# Fitting a minibinder to the surface of YuxK

Let's begin with the surface our binder covers. It is a short, mostly helical stretch of YuxK, a putative DCC family thiol-disulfide oxidoreductase from Actinomycetes, where leucines, prolines and alanines lie among positively charged side chains.

Here is the target: MAAANGPVLVYDGDCGVCTRLSRLTTTRVRAHAGDFAVSAYQDADLDALGLTPEQCDAALQWVGSDGRISTGQDAVARTLLAGRLPFKPIGAAILAPGVNALAGLAYRWVARNRHRLPGGTPACSLPAAQRPS

And here is the starting minibinder, 74 residues long: PRLFDYLLEKYGREDAERFMEFMEALGMEEFFYLLRRMYEYGAISEEDYEKFREFAEEHRDDFFELFFEFVEAQ

The predicted pose of the binder on its target:
Amino acid sequence: MAAANGPVLVYDGDCGVCTRLSRLTTTRVRAHAGDFAVSAYQDADLDALGLTPEQCDAALQWVGSDGRISTGQDAVARTLLAGRLPFKPIGAAILAPGVNALAGLAYRWVARNRHRLPGGTPACSLPAAQRPS
Amino acid sequence: PRLFDYLLEKYGREDAERFMEFMEALGMEEFFYLLRRMYEYGAISEEDYEKFREFAEEHRDDFFELFFEFVEAQ
């Protein structure tokens, strides 16, 4: 279980693209393992983090050390701000008002179409709990 | 001393080079804006912020010219 004393990036472990991007995050973006934790939402104590499975299925989540939750492109931005030096200005740029809106549109398009992306289709399936029925 | 030498010592060659490449792509206004935001979000230390700000203020009018000289010296 990830410690509550640091930021946590929470992704959908059943999504192949999400898992692959999270691996790139830990190997390429994060400078040191202690800088933030990375966890699939299926493996995390979501109640302790203030999250629901529905939130995590809908978008990437970042829980700051103060407990603030950032979602989607904001979670991406927070991850980059916490990463190695070259990623920090990119994260700051995503949070700029005009850029953030465009990044949000792009993020939502990718999220809706992740089953069409390389490496996502064979591993992507939505858990039955996510569907109204 | 030069900003690159500062970054090289603190962050290593790869990160210093990639950061400088990103800065070269920016205009001065964009650089100041992002620098301030990075500091406000806690992404860089106060020491880093002051070093970047001093560099940018010192070379405000010839920022791109200094970058060309830096690139050519490589």

The binder's helix 2 lies against target residues from R84 to I90, while helix 3 and the following loop cover a strip that includes the target's L81, K88 and A92. All structures here are computed, and every effect on binding is a model's judgment of the interface, not a measurement. In each round, a script mutates the parent sequence, meaning the best design so far.

## Round 1: A16V and L34F

We start with A16V in binder helix 2 and L34F in helix 3, which together score far above the starting design. F34 keeps the leucine's contacts with target A92 and A93 and also reaches P89, while V16 just grazes target L85. Elsewhere, binder Y41 trades packing on target R78 for a backbone hydrogen bond and gains contact with A92, and binder E14 loses its salt bridge to target R84. An aromatic ring against proline plausibly helps, although we cannot divide the credit. Both mutations carry forward.

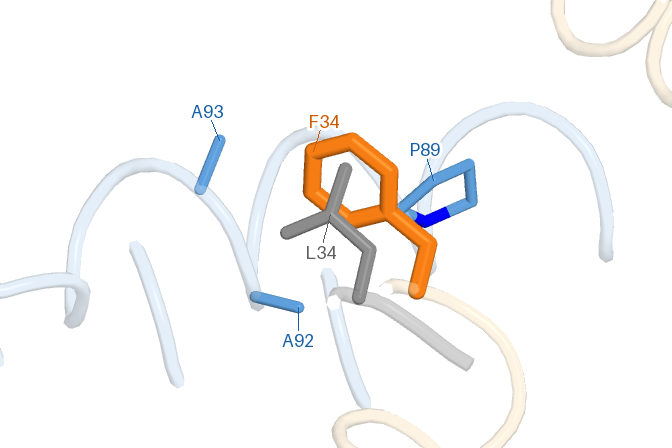
L34F is shown with the old side chain in gray, the new one in orange, and target P89, A92 and A93 in blue. Each close-up shows one of several predicted models, with close polar atoms joined by dashes; the text goes by what most predictions agree on, which may be fewer bonds.

## Round 2: F19R and A43I

F19R in helix 2 and A43I in the loop are predicted to be strongly deleterious. In the parent sequence, F19 rests on target L85 and P89, and A43 sits against target L81 and K88, hydrogen bonding to K88 through its backbone. The variant cannot be placed reliably, so we can only suspect a charge on a nonpolar patch, a crowded loop, or both.

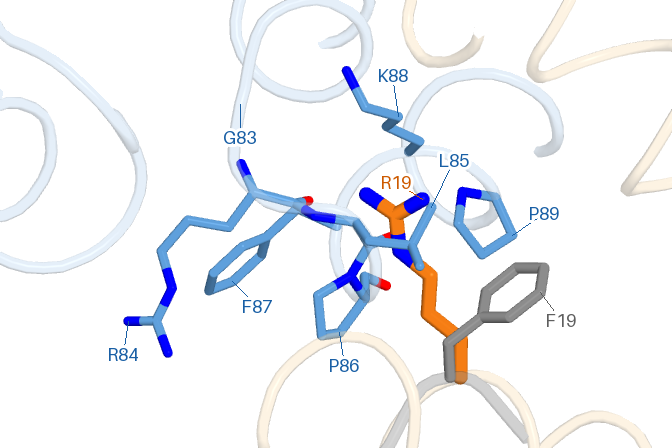
F19R is overlaid on the earlier design's pose, beside target residues G83 through P89.

## Round 3: D15W and F22W

With two tryptophans in helix 2, D15W and F22W, the design scores far below the parent sequence. D15 normally forms a salt bridge with target R84, while F22 only brushes target P86. No trustworthy arrangement emerges for the variant. Tryptophan cannot replace the charge, and its bulk may be awkward at either site.

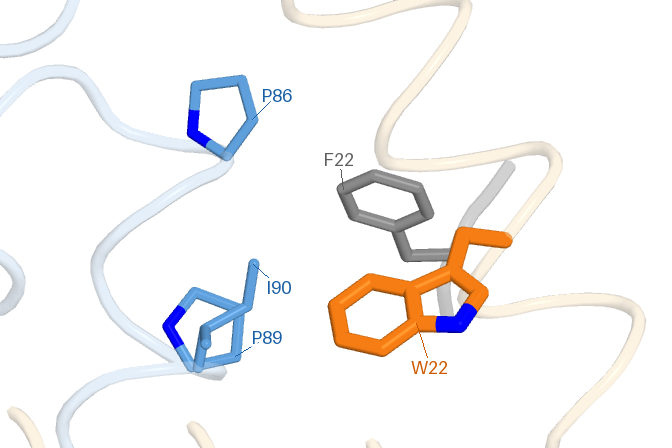
F22W is superimposed on the earlier design's pose, near target P86, P89 and I90.

## Round 4: R18F and Y41V

Next come R18F in helix 2 and Y41V in helix 3, and the pair scores far below the parent sequence. There, R18 touches target P86, and Y41 spreads across target L81, A92 and L95. The new complex is too uncertain to read, but valine seems too short to cover what tyrosine does.

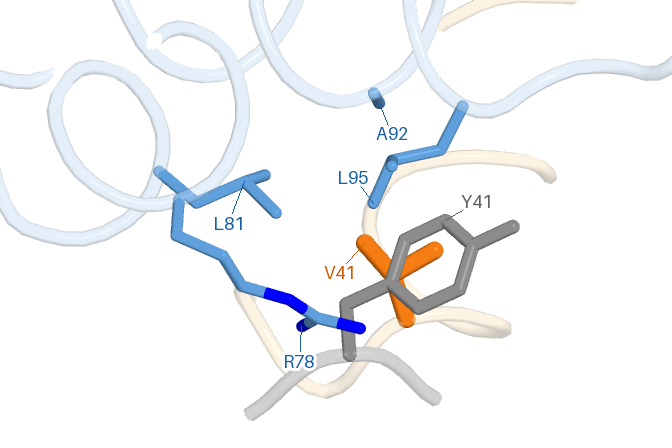
Y41V appears with target R78, L81, A92 and L95.

## Round 5: Y11F and A43D

The prediction for Y11F in helix 1, together with A43D, is strongly deleterious. Y11 lies on target L85 in the parent sequence, and the mutation removes only its hydroxyl. Aspartate at 43 might look like a partner for target K88, but it also brings charge beside L81. Without a dependable model of the variant, that explanation stays tentative.

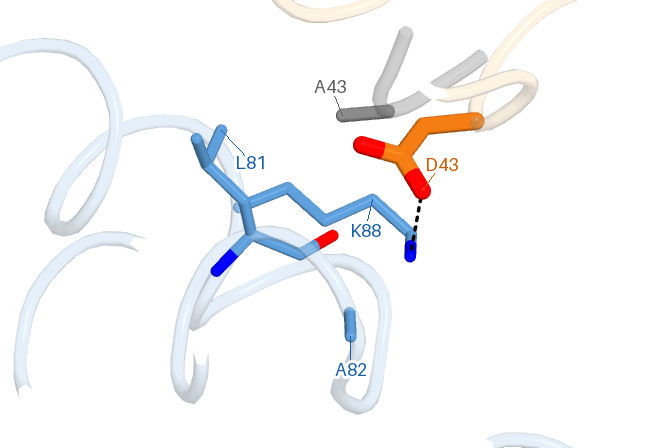
A43D is drawn beside target L81, A82 and K88.

## Round 6: R18T and F22M

R18T and F22M, a turn apart in helix 2, are predicted to be beneficial. T18 retains the contact with target P86. Where F22 only skims that proline, M22 settles against both P86 and I90, perhaps because a flexible chain follows this surface better than a rigid ring. Both mutations join the parent sequence.

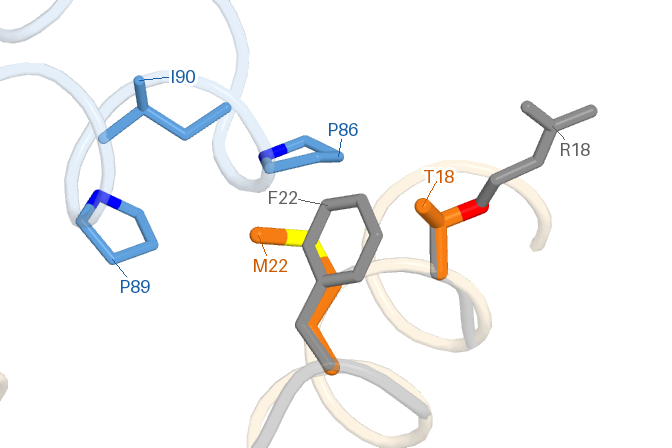
F22M and R18T are seen with target P86, P89 and I90.

## Round 7: F34I and A43V

Now take F34I and A43V, which score far below the updated parent sequence. I34 holds on to target P89 but gives up A92 and A93. V43 still meets target L81 and K88, yet its backbone hydrogen bond disappears, as does the one between binder Y41 and target R78. A branched side chain may nudge the loop out of position.

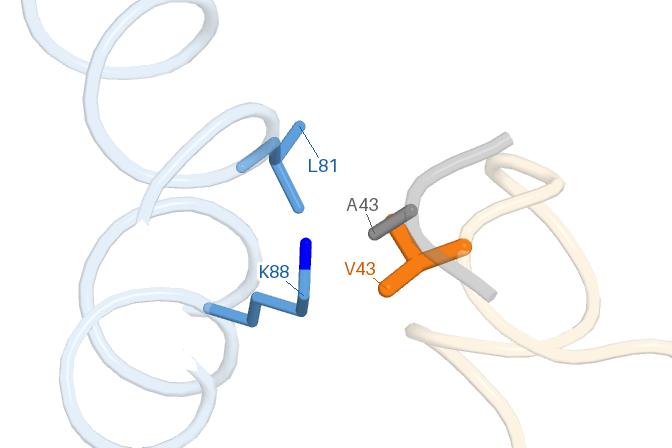
A43V is shown next to target L81 and K88.

## Round 8: F19Q and M38L

Combining F19Q with M38L in helix 3 is predicted to be strongly deleterious. Q19 still touches target L85 and P89, but offers a polar amide to nonpolar partners. L38 keeps methionine's contact with target K88 and loses P89. Binder M22 also leaves target I90, binder F34 leaves target A92, and the loop's hydrogen bond to K88 goes, suggesting a wider loosening.

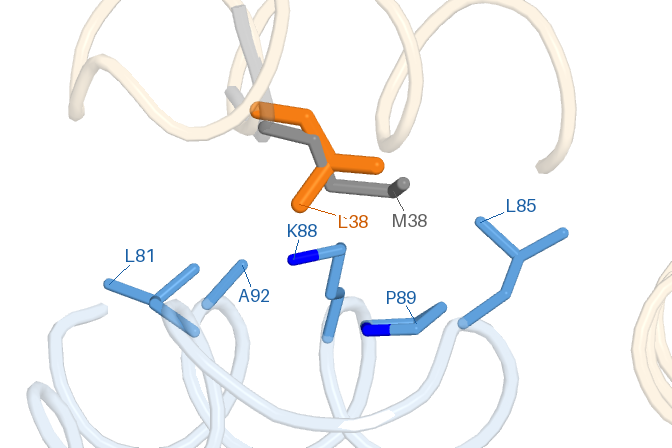
M38L appears among target L81, L85, K88, P89 and A92.

## Round 9: F34M and A43K

The variant carrying F34M and A43K scores far below the parent sequence. Its position on the target is unresolved, so we reason from the old contacts. It removes the ring covering target P89, A92 and A93, and puts a long, positive side chain near target K88. Either could be costly.

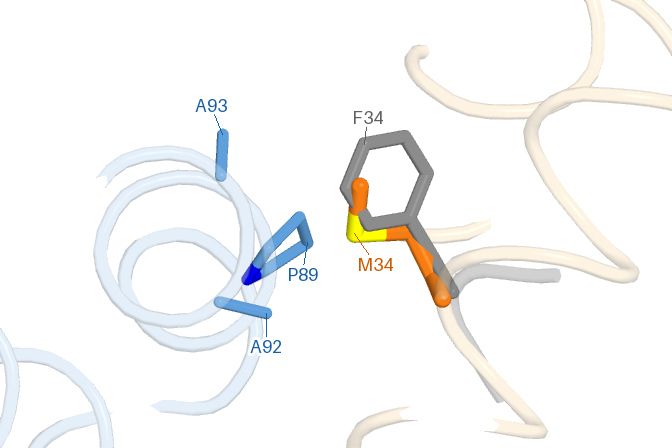
F34M is drawn with target P89, A92 and A93.

## Round 10: V16M and M38V

Exchanging residue types through V16M and M38V is predicted to be deleterious. M16 makes fuller contact with target L85 than valine does, and V38, like the methionine before it, touches target K88 and P89. However, binder F34 loses target A92. The short, branched valine may change how helix 3 sits.

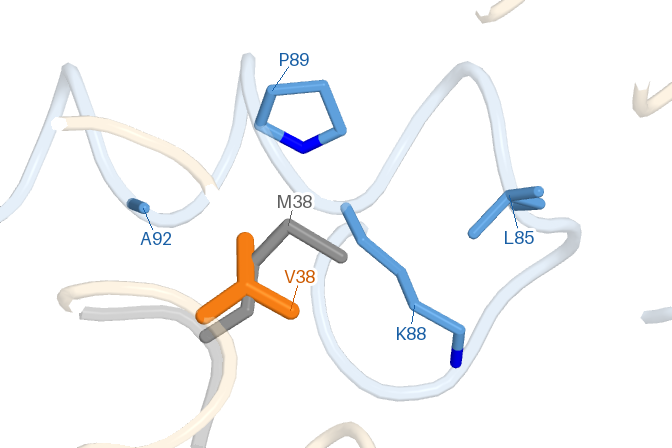
M38V is seen alongside target L85, K88, P89 and A92.

## Round 11: P1Q and T18F

P1Q, at the binder's N-terminus, and T18F together score below the parent sequence. Position 1 has no lasting contact with the target before or after, and position 18 meets target P86 either way. The contacts do not explain this result.

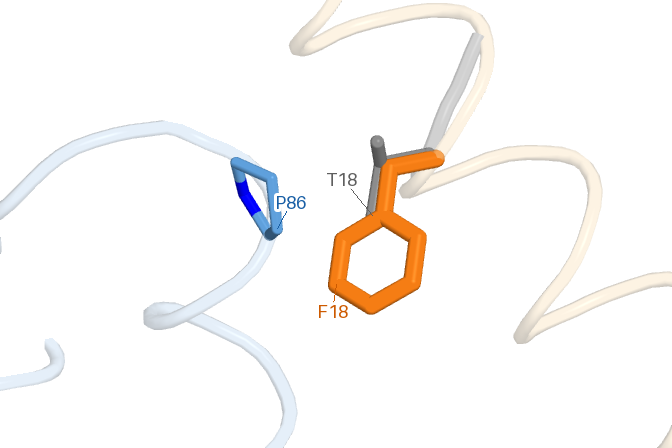
T18F is shown beside target P86.

## Round 12: R37Y and A43T

For R37Y in helix 3 with A43T, the predicted effect is strongly deleterious. Y37 rests on target A92, which arginine hardly reaches. But T43 loses the backbone hydrogen bond and only grazes target L81 and K88. Binder M38 comes off target P89, and binder Y41 loses packing on target A92 while gaining it on R78. The added contact apparently cannot offset disruption around the loop.

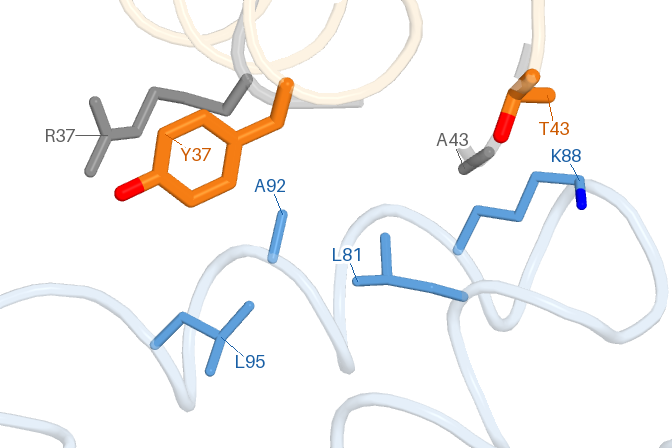
A43T and R37Y appear with target L81, K88, A92 and L95.

## Round 13: F19M and A43T

Pair F19M with A43T, and the design scores far below the parent sequence. M19 keeps target L85 and P89 and adds P86. T43 retains packing on target K88 but loses L81 and the hydrogen bond, while binder F34 slips off target A92. Threonine is the common suspect in this round and the previous one, though it is never tested alone.

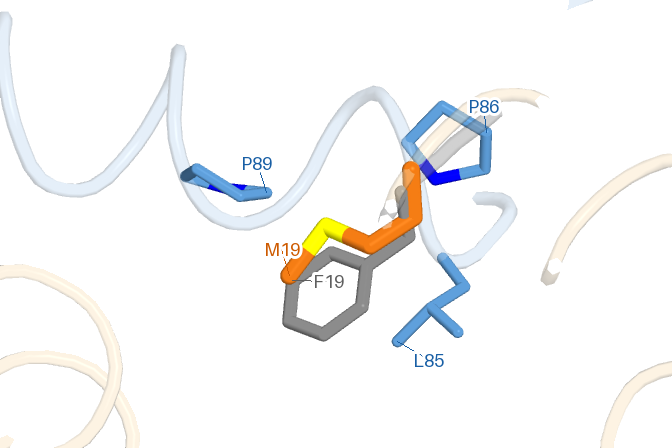
F19M is drawn against target L85, P86 and P89.

## Round 14: D15Q and M23I

D15Q and M23I, both in helix 2, are predicted to be strongly deleterious. Q15 stays against target R84 and P86, but exchanges the R84 salt bridge for a hydrogen bond to the backbone of target L85. I23 scarcely reaches target P89, where M23 makes contact, and binder F34 loses target A92. The missing charge and thinner packing may both contribute.

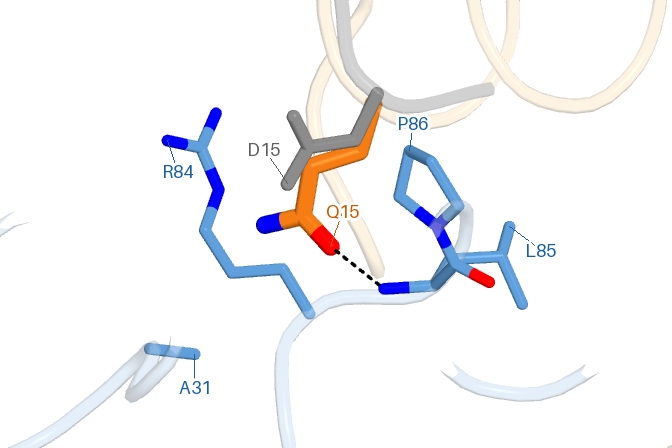
D15Q is shown with target A31, R84, L85 and P86.

## Round 15: R37L and A43L

Two leucines, R37L and A43L, score far below the parent sequence. L37 turns a glancing contact with target A92 into packing on A92 and L95, and binder V16, M22 and F34 gain contacts too. Yet L43 loses target K88, hydrogen bond included, binder F34 leaves target A92 and A93, and binder M38 leaves target P89. New hydrophobic contacts seem a poor substitute for these particular ones.

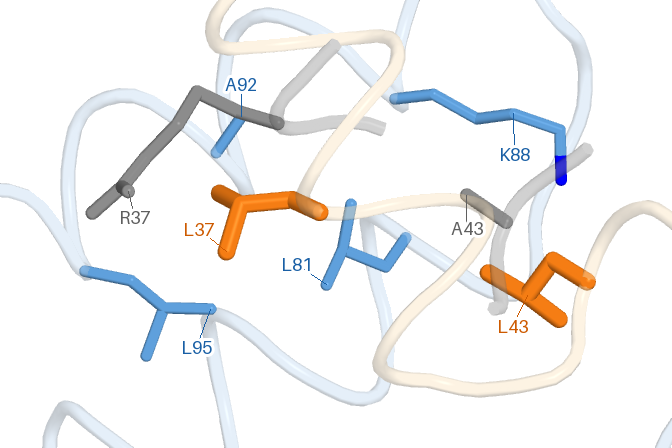
A43L and R37L are seen near target L81, K88, A92 and L95.

## Round 16: E21R and F52M

E21R in helix 2 and F52M in helix 4 score above the parent sequence. Neither position touches the target consistently, before or after, so the contacts offer no explanation. An indirect effect through the binder's charge or internal packing is possible. Both mutations are kept.

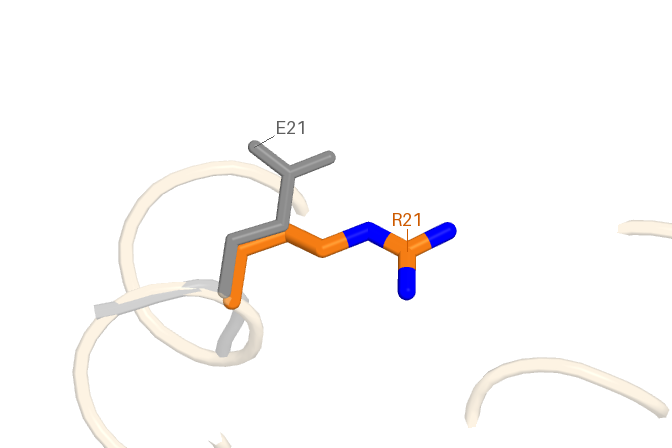
E21R is shown with no target residue close enough to draw.

## What this surface asks of a binder

The best design comes from round 16 and scores far above the start, with a confidently predicted interface. It carries A16V, R18T, E21R, F22M, L34F and F52M.

Here is its sequence: PRLFDYLLEKYGREDVETFMRMMEALGMEEFFYFLRRMYEYGAISEEDYEKMREFAEEHRDDFFELFFEFVEAQ

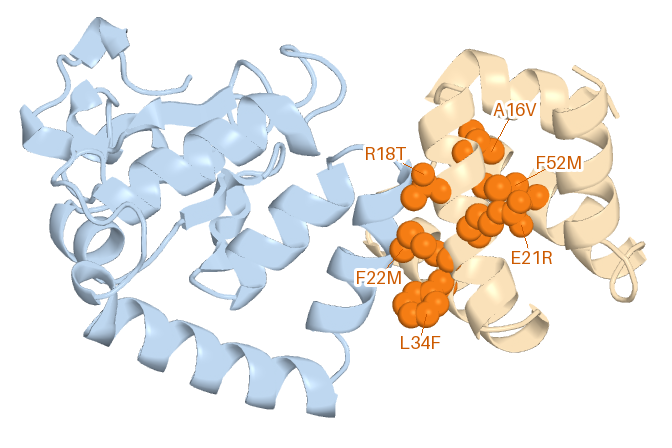
The whole final complex has the target in pale blue, the binder in pale orange, and side chains that differ from the start as orange spheres.

So what do we take away? The mutations all come in pairs, so preferences at single positions remain inferences. The predictions favor nonpolar cover around target P89, from phenylalanines at binder positions 19 and 34 and methionines at 23 and 38. Alongside, they favor threonine at 18 and a flexible methionine at 22 over target P86, with binder Y11 resting on target L85.

They also favor keeping specific polar links. An aspartate at binder position 15 pairs with target R84. A tyrosine at 41 spans target L81, A92 and L95 while its backbone bonds to R78. A small alanine at 43 appears to let the loop's backbone reach target K88, and every variant that replaces it scores far below its parent sequence.

On these predictions, we should avoid bulk or charge at binder position 43, polar side chains at 19, a neutral residue at 15, and the loss of the aromatic rings at 19, 34 and 41.